Mutating a minibinder against a ubiquinol-cytochrome c chaperone domain protein

The target was a ubiquinol-cytochrome c chaperone domain-containing protein from Alphaproteobacteria, possibly a single domain of it. Its site was a mostly helical surface of aromatic and aliphatic side chains, with several charged residues alongside.

Target sequence: MLLSNLKKFFYKKKYNIKETKNILNNIIEIAYSDFFIKKYKIPNTFQARYEIILIFIFLLYIRFKKDKLSKERMQAIYDYLFEYLDYSLREVGVGDLSVGKKVKALARIFSFRMKVYEKSISVEFINIKKPIKKFVYSSKIANNNLNNFYNYIKLQHKRITSSSYKVIVNKNFFKKIN

Starting design, a 70-residue minibinder: SVEDLIRRKFGESELEFIKSVLRNPSSSSEDRKKVFALLLFLFEVMAESSSGESSWDDAFREIDRFLSRF

Predicted structure:
Amino acid sequence: MLLSNLKKFFYKKKYNIKETKNILNNIIEIAYSDFFIKKYKIPNTFQARYEIILIFIFLLYIRFKKDKLSKERMQAIYDYLFEYLDYSLREVGVGDLSVGKKVKALARIFSFRMKVYEKSISVEFINIKKPIKKFVYSSKIANNNLNNFYNYIKLQHKRITSSSYKVIVNKNFFKKIN
Amino acid sequence: SVEDLIRRKFGESELEFIKSVLRNPSSSSEDRKKVFALLLFLFEVMAESSSGESSWDDAFREIDRFLSRF
Repeated sequence: MLLSNLKKFFYKKKYNIKETKNILNNIIEIAYSDFFIKKYKIPNTFQARYEIILIFIFLLYIRFKKDKLSKERMQAIYDYLFEYLDYSLREVGVGDLSVGKKVKALARIFSFRMKVYEKSISVEFINIKKPIKKFVYSSKIANNNLNNFYNYIKLQHKRITSSSYKVIVNKNFFKKIN
Repeated sequence: SVEDLIRRKFGESELEFIKSVLRNPSSSSEDRKKVFALLLFLFEVMAESSSGESSWDDAFREIDRFLSRF
């Protein structure tokens, strides 16, 4: 109870629930945009859309990593991804789900991928092209198309790096095109 | 099968909803996001019983095989 109350206090003081939902809704909307998928020659597969969401979460991770509350911000992102999942499933009539178990499993899978992406950029950011090619494109993409998507990701990374937290949490911060 | 798992976990009406959204190229982004949430839940159910990246690849493959019908 006391620890739970301290956690709620930190959320009120440091992180607005609405702002975190704005970020997540923006990411999911882009990952499900047929325009976005077609523009960057992204395979129309569940795996590719899943990896797109992970890449945006990774960009937030490396941005929030500079902040003192990086763990709390990442935990809030995971919590709101699950809340989005739960809400969406309830809207279509899906009932009783094992909430805590699904969050833990999702977090474990995301953590593994986050480590792969983080290791890839240890020398320079352009090296993110390697896991992008492998996981988004299943290693089946021409270099010019891969470069188009990389340039988009590079620009989003540059924008988030040069932006305050307040700007990042506005609706539609991430754009479908450059 | 992914279709049988959807029927068991969500029911017949949810299976038909998923199929209708997948068959319709003009389906709304809200409906497509709901289908993604359902598929993400299925992915976690399928991946939960094992450890390691290769079992996750199997879950991805099965879901994408189902999707390829549409």

The binder met this surface mainly through helices 3 and 4. Each mutant was made from the current lead and compared with it, beginning with the starting design. All structures and binding effects came from computation, not measurement.

1. K33->R/E48->D changed two charged residues on binder helix 3. K33 had paired with target E29 and rested against Y32, while E48 had paired with target K101. After these mutations the predicted affinity was lower, and the starting design stayed. The mutant could not be placed reliably on the target. Both charges were conserved, so side-chain reach or shape may have mattered, at either position.

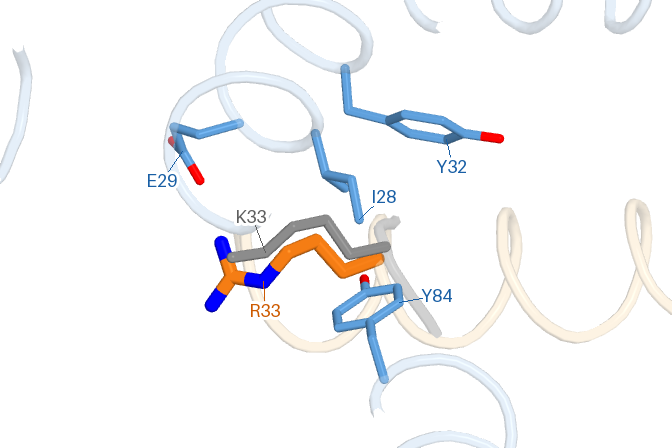
K33->R overlaid on the earlier pose, with the old side chain gray, the new one orange, and target I28, E29, Y32 and Y84 blue. Only one of the repeated predictions is pictured each time, with dashes for its possible hydrogen bonds; the text counts only contacts that most of the models share.

2. F41->Q/F60->S made two aromatic positions polar. F41, on helix 3, had touched target L89, L97 and K102, and F60, on helix 4, had lain against target F46, Q47 and Y50. Modelled affinity diminished versus the current lead, and the pair was dropped. No dependable binding mode emerged, plausibly because glutamine and serine would cover those hydrophobic patches poorly.

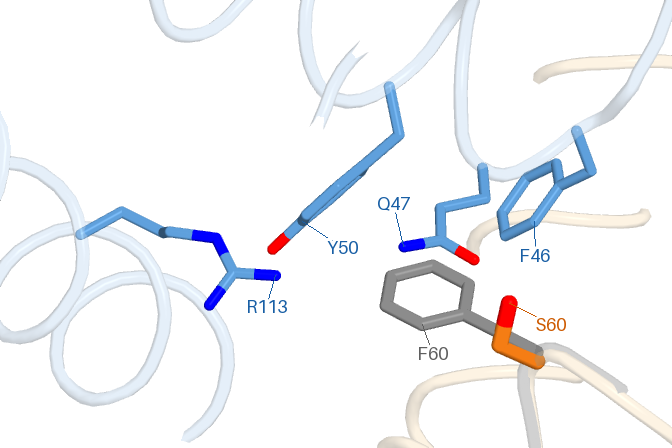
F60->S overlaid on the earlier pose, beside target F46, Q47, Y50 and R113.

3. F10->N/K33->R altered the helix 1 contact with target V94 and the lysine beside target E29 and Y32. The pair seemed to diminish predicted affinity and was not kept. Its docking was uncertain. Losing the ring could have been costly, but so could the arginine, which was never tested alone.

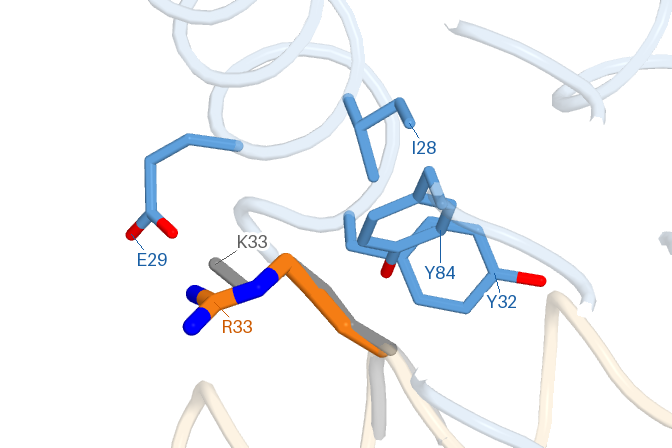
K33->R overlaid on the earlier pose, near target I28, E29, Y32 and Y84.

4. W56->R replaced the helix 4 tryptophan that lay against target I109 and F112. After this mutation the computed affinity was lower, and the current lead stood. The new contacts could not be assigned. In this background, trading a broad indole for a flexible, charged chain may have removed packing that the binder could not spare.

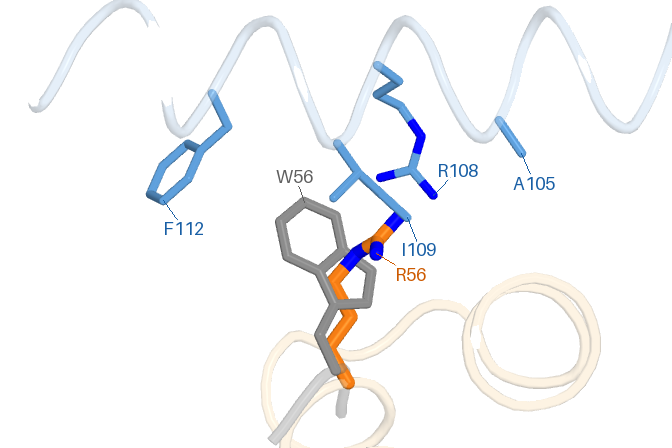
W56->R overlaid on the earlier pose, with target A105, R108, I109 and F112.

5. E62->Q neutralized a helix 4 glutamate that had no persistent contact with the target. Predicted affinity fell relative to the current lead, so the glutamate stayed. The binder's placement became uncertain, which direct contacts did not explain. The starting interface may have been marginal enough for even a mild change to unsettle it.

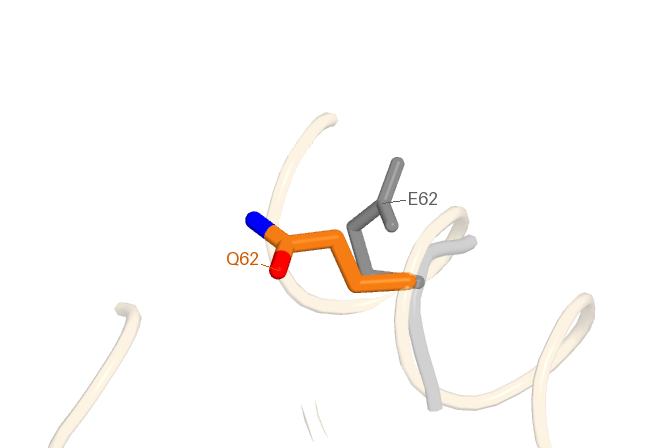
E62->Q overlaid on the earlier pose, with no target residue near enough to draw.

6. F41->Q, this time alone, removed the ring that touched target L89, L97 and K102. It appeared to weaken modelled binding and was discarded. There was no trustworthy complex to inspect, but the mutation was evidently unfavorable even without F60->S. A polar amide was probably a poor partner for the target's leucines.

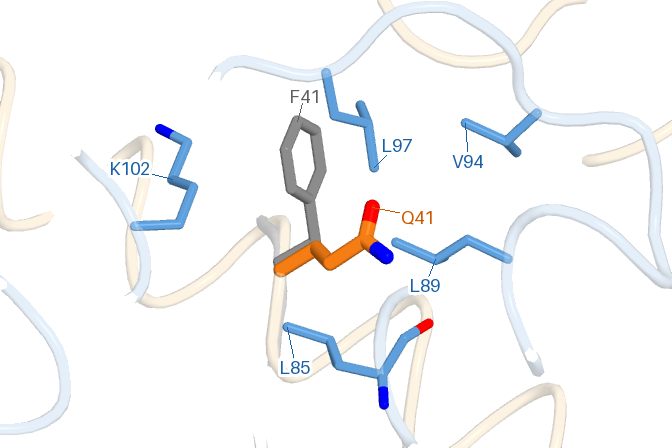
F41->Q overlaid on the earlier pose, among target L85, L89, V94, L97 and K102.

7. F43->I/S50->E changed a helix 3 ring that contacted target F46 and I109, and a loop serine that only grazed target R108. The expected affinity was lower afterwards, and neither mutation was kept. With the binding mode unresolved, no pairing of the new glutamate with target R108 could be established. The shorter, branched isoleucine may have fitted poorly, though its effect was not isolated.

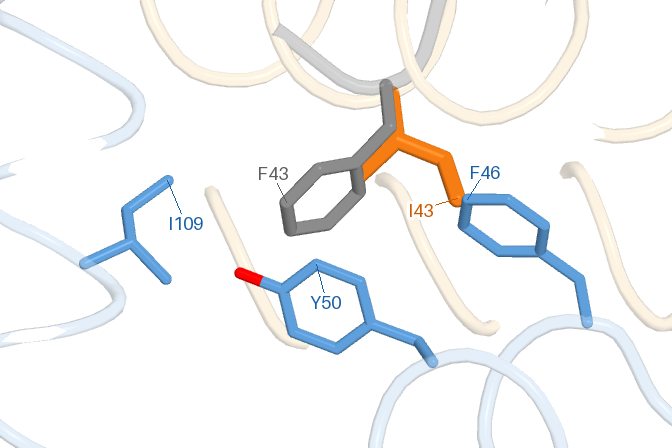
F43->I overlaid on the earlier pose, facing target F46, Y50 and I109.

8. E44->Q took the charge off a helix 3 residue lying against target K102 and L106. Predicted affinity improved, and this mutant became the current lead. Q44 kept those contacts and also reached target A105. The glutamate had formed no salt bridge with target K102, so a neutral amide of similar size was probably easier to bury in these largely nonpolar surroundings.

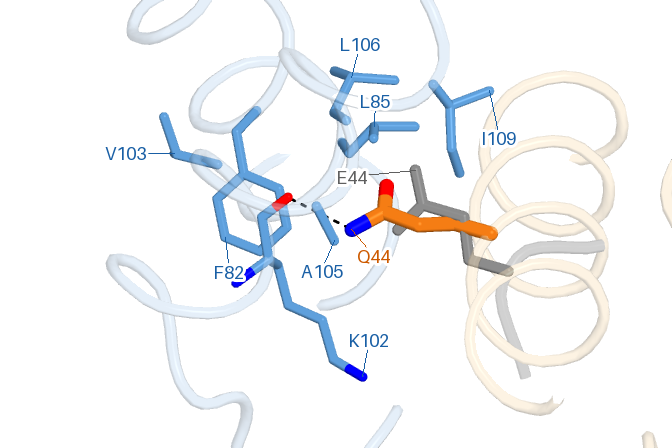
E44->Q with nearby target residues, including K102, A105, L106 and I109.

9. F41->Y/W56->R added a hydroxyl to the ring beside target L89, L97 and K102, and replaced the indole on target I109 and F112. The pair seemed to enhance computed affinity, and both mutations were carried forward. Y41 retained target L89 and R56 retained target F112, so the gain was not explained by added contacts there. Because W56->R had been unfavorable in the starting design, either the tyrosine outweighed it or the background, now carrying Q44, accommodated it better.

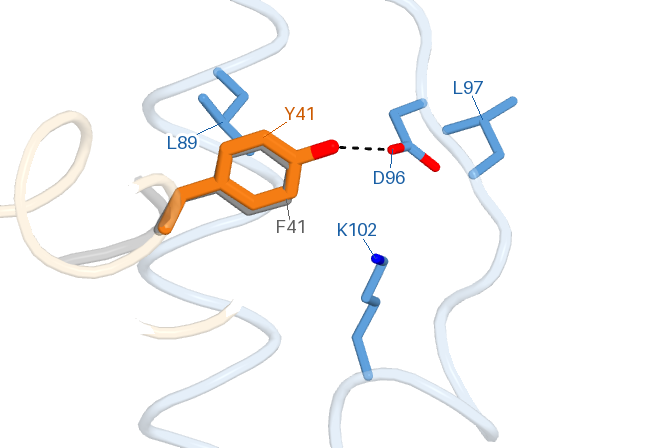
F41->Y beside target L89, D96, L97 and K102.

10. S26->N/L38->M changed a loop serine with no lasting target contact and a helix 3 leucine resting on target L89 and V92. After these mutations the predicted affinity was higher, and both joined the current lead. N26 remained unengaged, and M38 kept the leucine's partners. Elsewhere, binder F17, L40 and Y41 picked up target V92, L106 and K102, respectively. The flexible methionine may have let the helices settle more closely, although a contribution from the loop could not be excluded.

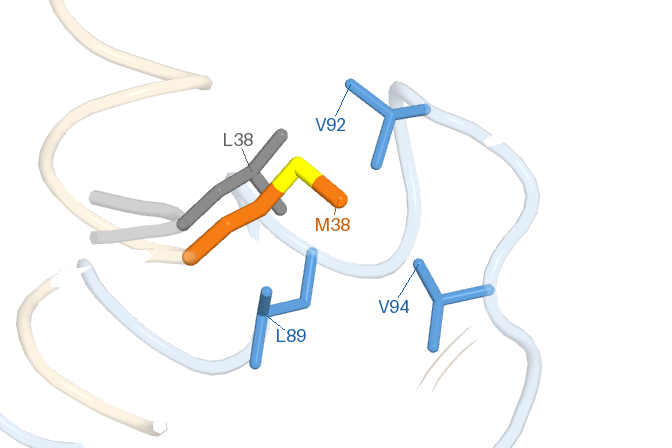
L38->M against target L89, V92 and V94.

11. F43->V shortened the helix 3 residue that by then touched target F46, Y50 and I109. Modelled affinity diminished versus the current lead, and the phenylalanine was retained. V43 only brushed target F46, and binder K33 lost its bonds to target E29 and Y84 while gaining one to N25. As with isoleucine earlier, a smaller, branched side chain probably could not span the patch that the ring had covered.

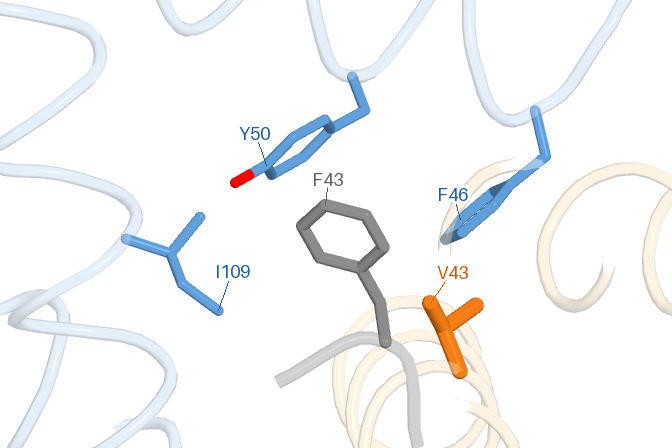
F43->V facing target F46, Y50 and I109.

12. L22->A trimmed a helix 2 leucine that made no regular contact with the target. It seemed to enhance predicted affinity and was adopted. A22 did not engage the target either. Binder F10 took over target V92 from binder F17, while M38 lost target L89 and L67 lost target F46. These shifts did not readily explain the gain, which may have come indirectly from how the binder's own helices packed.

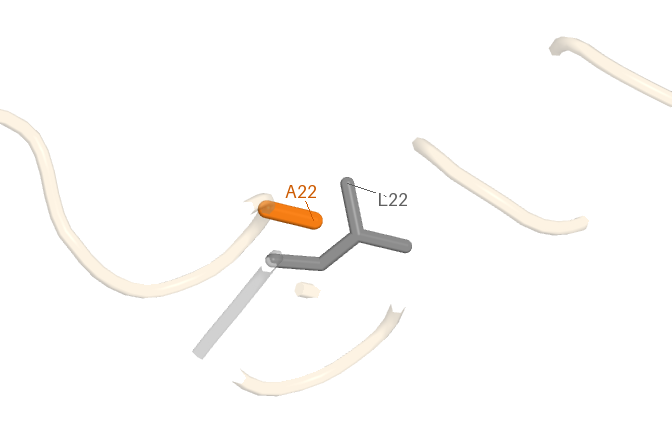
L22->A, with no target residue close enough to show.

13. F36->W enlarged a helix 3 ring seated among target Y32, F46, Y50 and I53. After this mutation the computed affinity was far lower, and the current lead was unchanged. No convincing bound arrangement remained. The likeliest reading was that this aromatic pocket suited a phenyl ring and had no room for an indole.

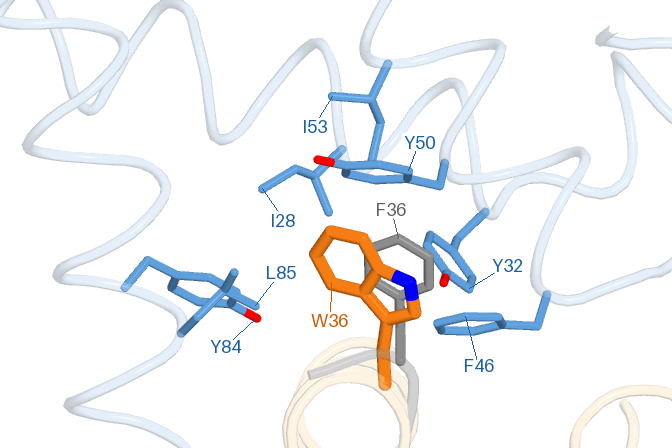
F36->W among target residues including Y32, F46, Y50, I53 and Y84.

14. S13->D/E14->Q moved a negative charge one position along helix 2. S13 had no stable target partner, and E14 had leaned on target V92. Predicted affinity was about the same as that of the current lead, which stayed in place. D13 found no partner, Q14 still touched target V92, and binder E30 came near the like-charged target E91. The valine contact probably relied on the methylenes that glutamate and glutamine share.

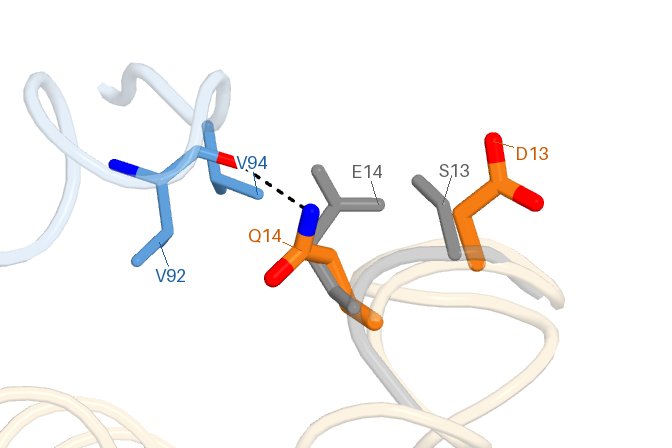
S13->D/E14->Q shown with target V92 and V94.

15. K33->L replaced the helix 3 lysine that touched target I28, formed a salt bridge with E29 and made a backbone hydrogen bond to Y84. It appeared to diminish modelled affinity and was set aside. L33 lay against target I28 and Y84 without either polar interaction. Some packing was gained elsewhere, but binder F36 lost target Y32, and binder F43 lost target F46 and Y50. The lysine may therefore have helped hold helix 3 in register with the aromatic patch.

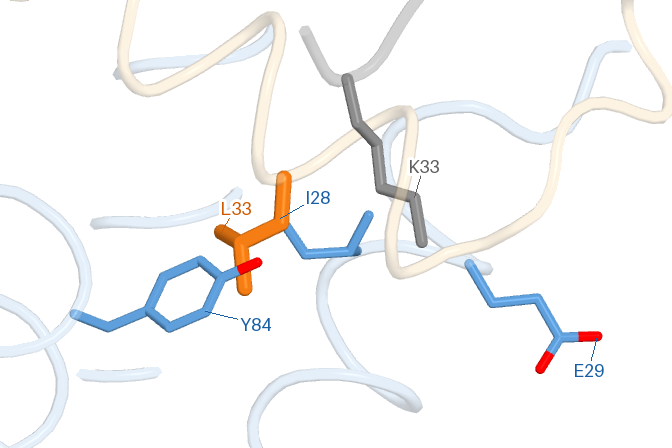
K33->L beside target I28, E29 and Y84.

16. S29->Y/Y41->I changed two helix 3 residues, a serine that just reached target E29 and the tyrosine against target L89, V94 and K102. The predicted affinity was much lower afterwards, and both mutations were dropped. The complex was too uncertain for its contacts to be read. Crowding at binder position 29 or loss of the ring at 41 could each have been responsible.

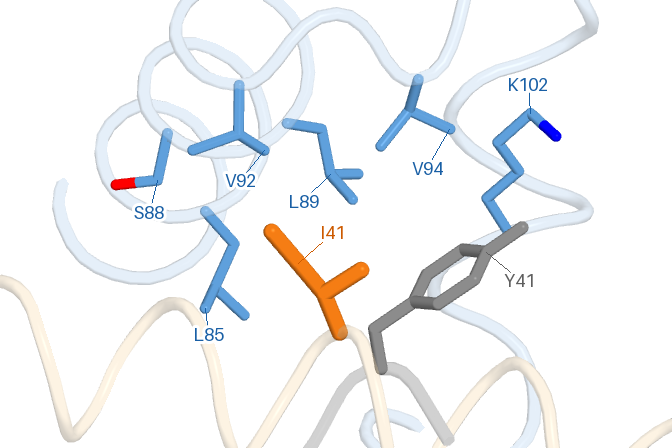
Y41->I with target residues including L89, V92, V94 and K102.

17. L40->Q put an amide where a helix 3 leucine had nestled against target F46, Y50 and L106. Computed affinity fell sharply versus the current lead, so the leucine stayed. The mutant had no well-defined position on the target. Burying a polar group in this hydrophobic center, presumably without hydrogen-bond partners, was the likely cost.

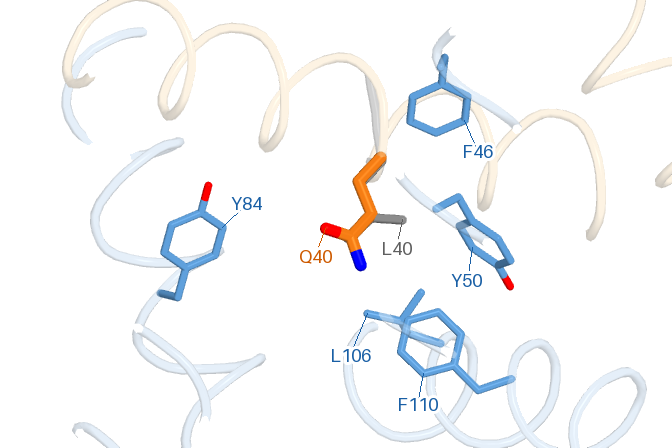
L40->Q overlaid on the earlier pose, among target F46, Y50, Y84, L106 and F110.

The best design overall was mutant 12, carrying L22->A/S26->N/L38->M/F41->Y/E44->Q/W56->R. Its predicted binding was far better than that of the starting design, and its interface was modelled with confidence.

Final sequence: SVEDLIRRKFGESELEFIKSVARNPNSSSEDRKKVFAMLLYLFQVMAESSSGESSRDDAFREIDRFLSRF

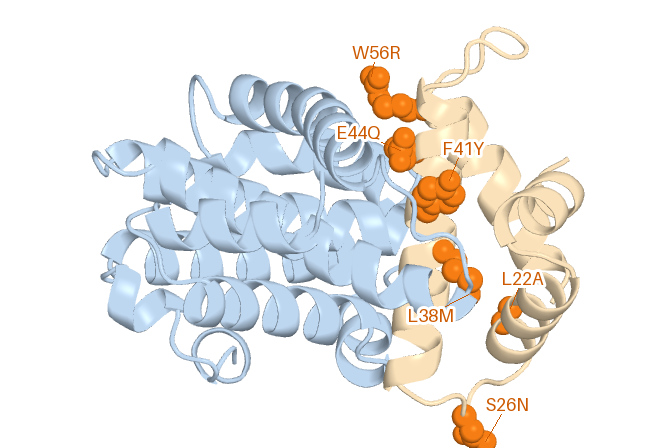
The final complex, with the target pale blue, the binder pale orange, and side chains that differ from the start as orange spheres.

The predictions favored a hydrophobic binder face built around target F46 and Y50, with phenylalanines at 36, 43 and 60 and leucine at 40. Binder F10, M38 and an aromatic residue at 41 covered a second patch at target L89, V92 and V94. Neutral glutamine was preferred to glutamate at binder position 44, and lysine to leucine at 33, opposite target E29. In the final model, binder K34 and E48 also paired with target E91 and R108, respectively, and binder D64 hydrogen-bonded to the backbone of target F46 and Q47, though none of these was tested alone. The predictions argued against polar amides at binder positions 40 and 41, a larger ring at 36, and small branched side chains at 43.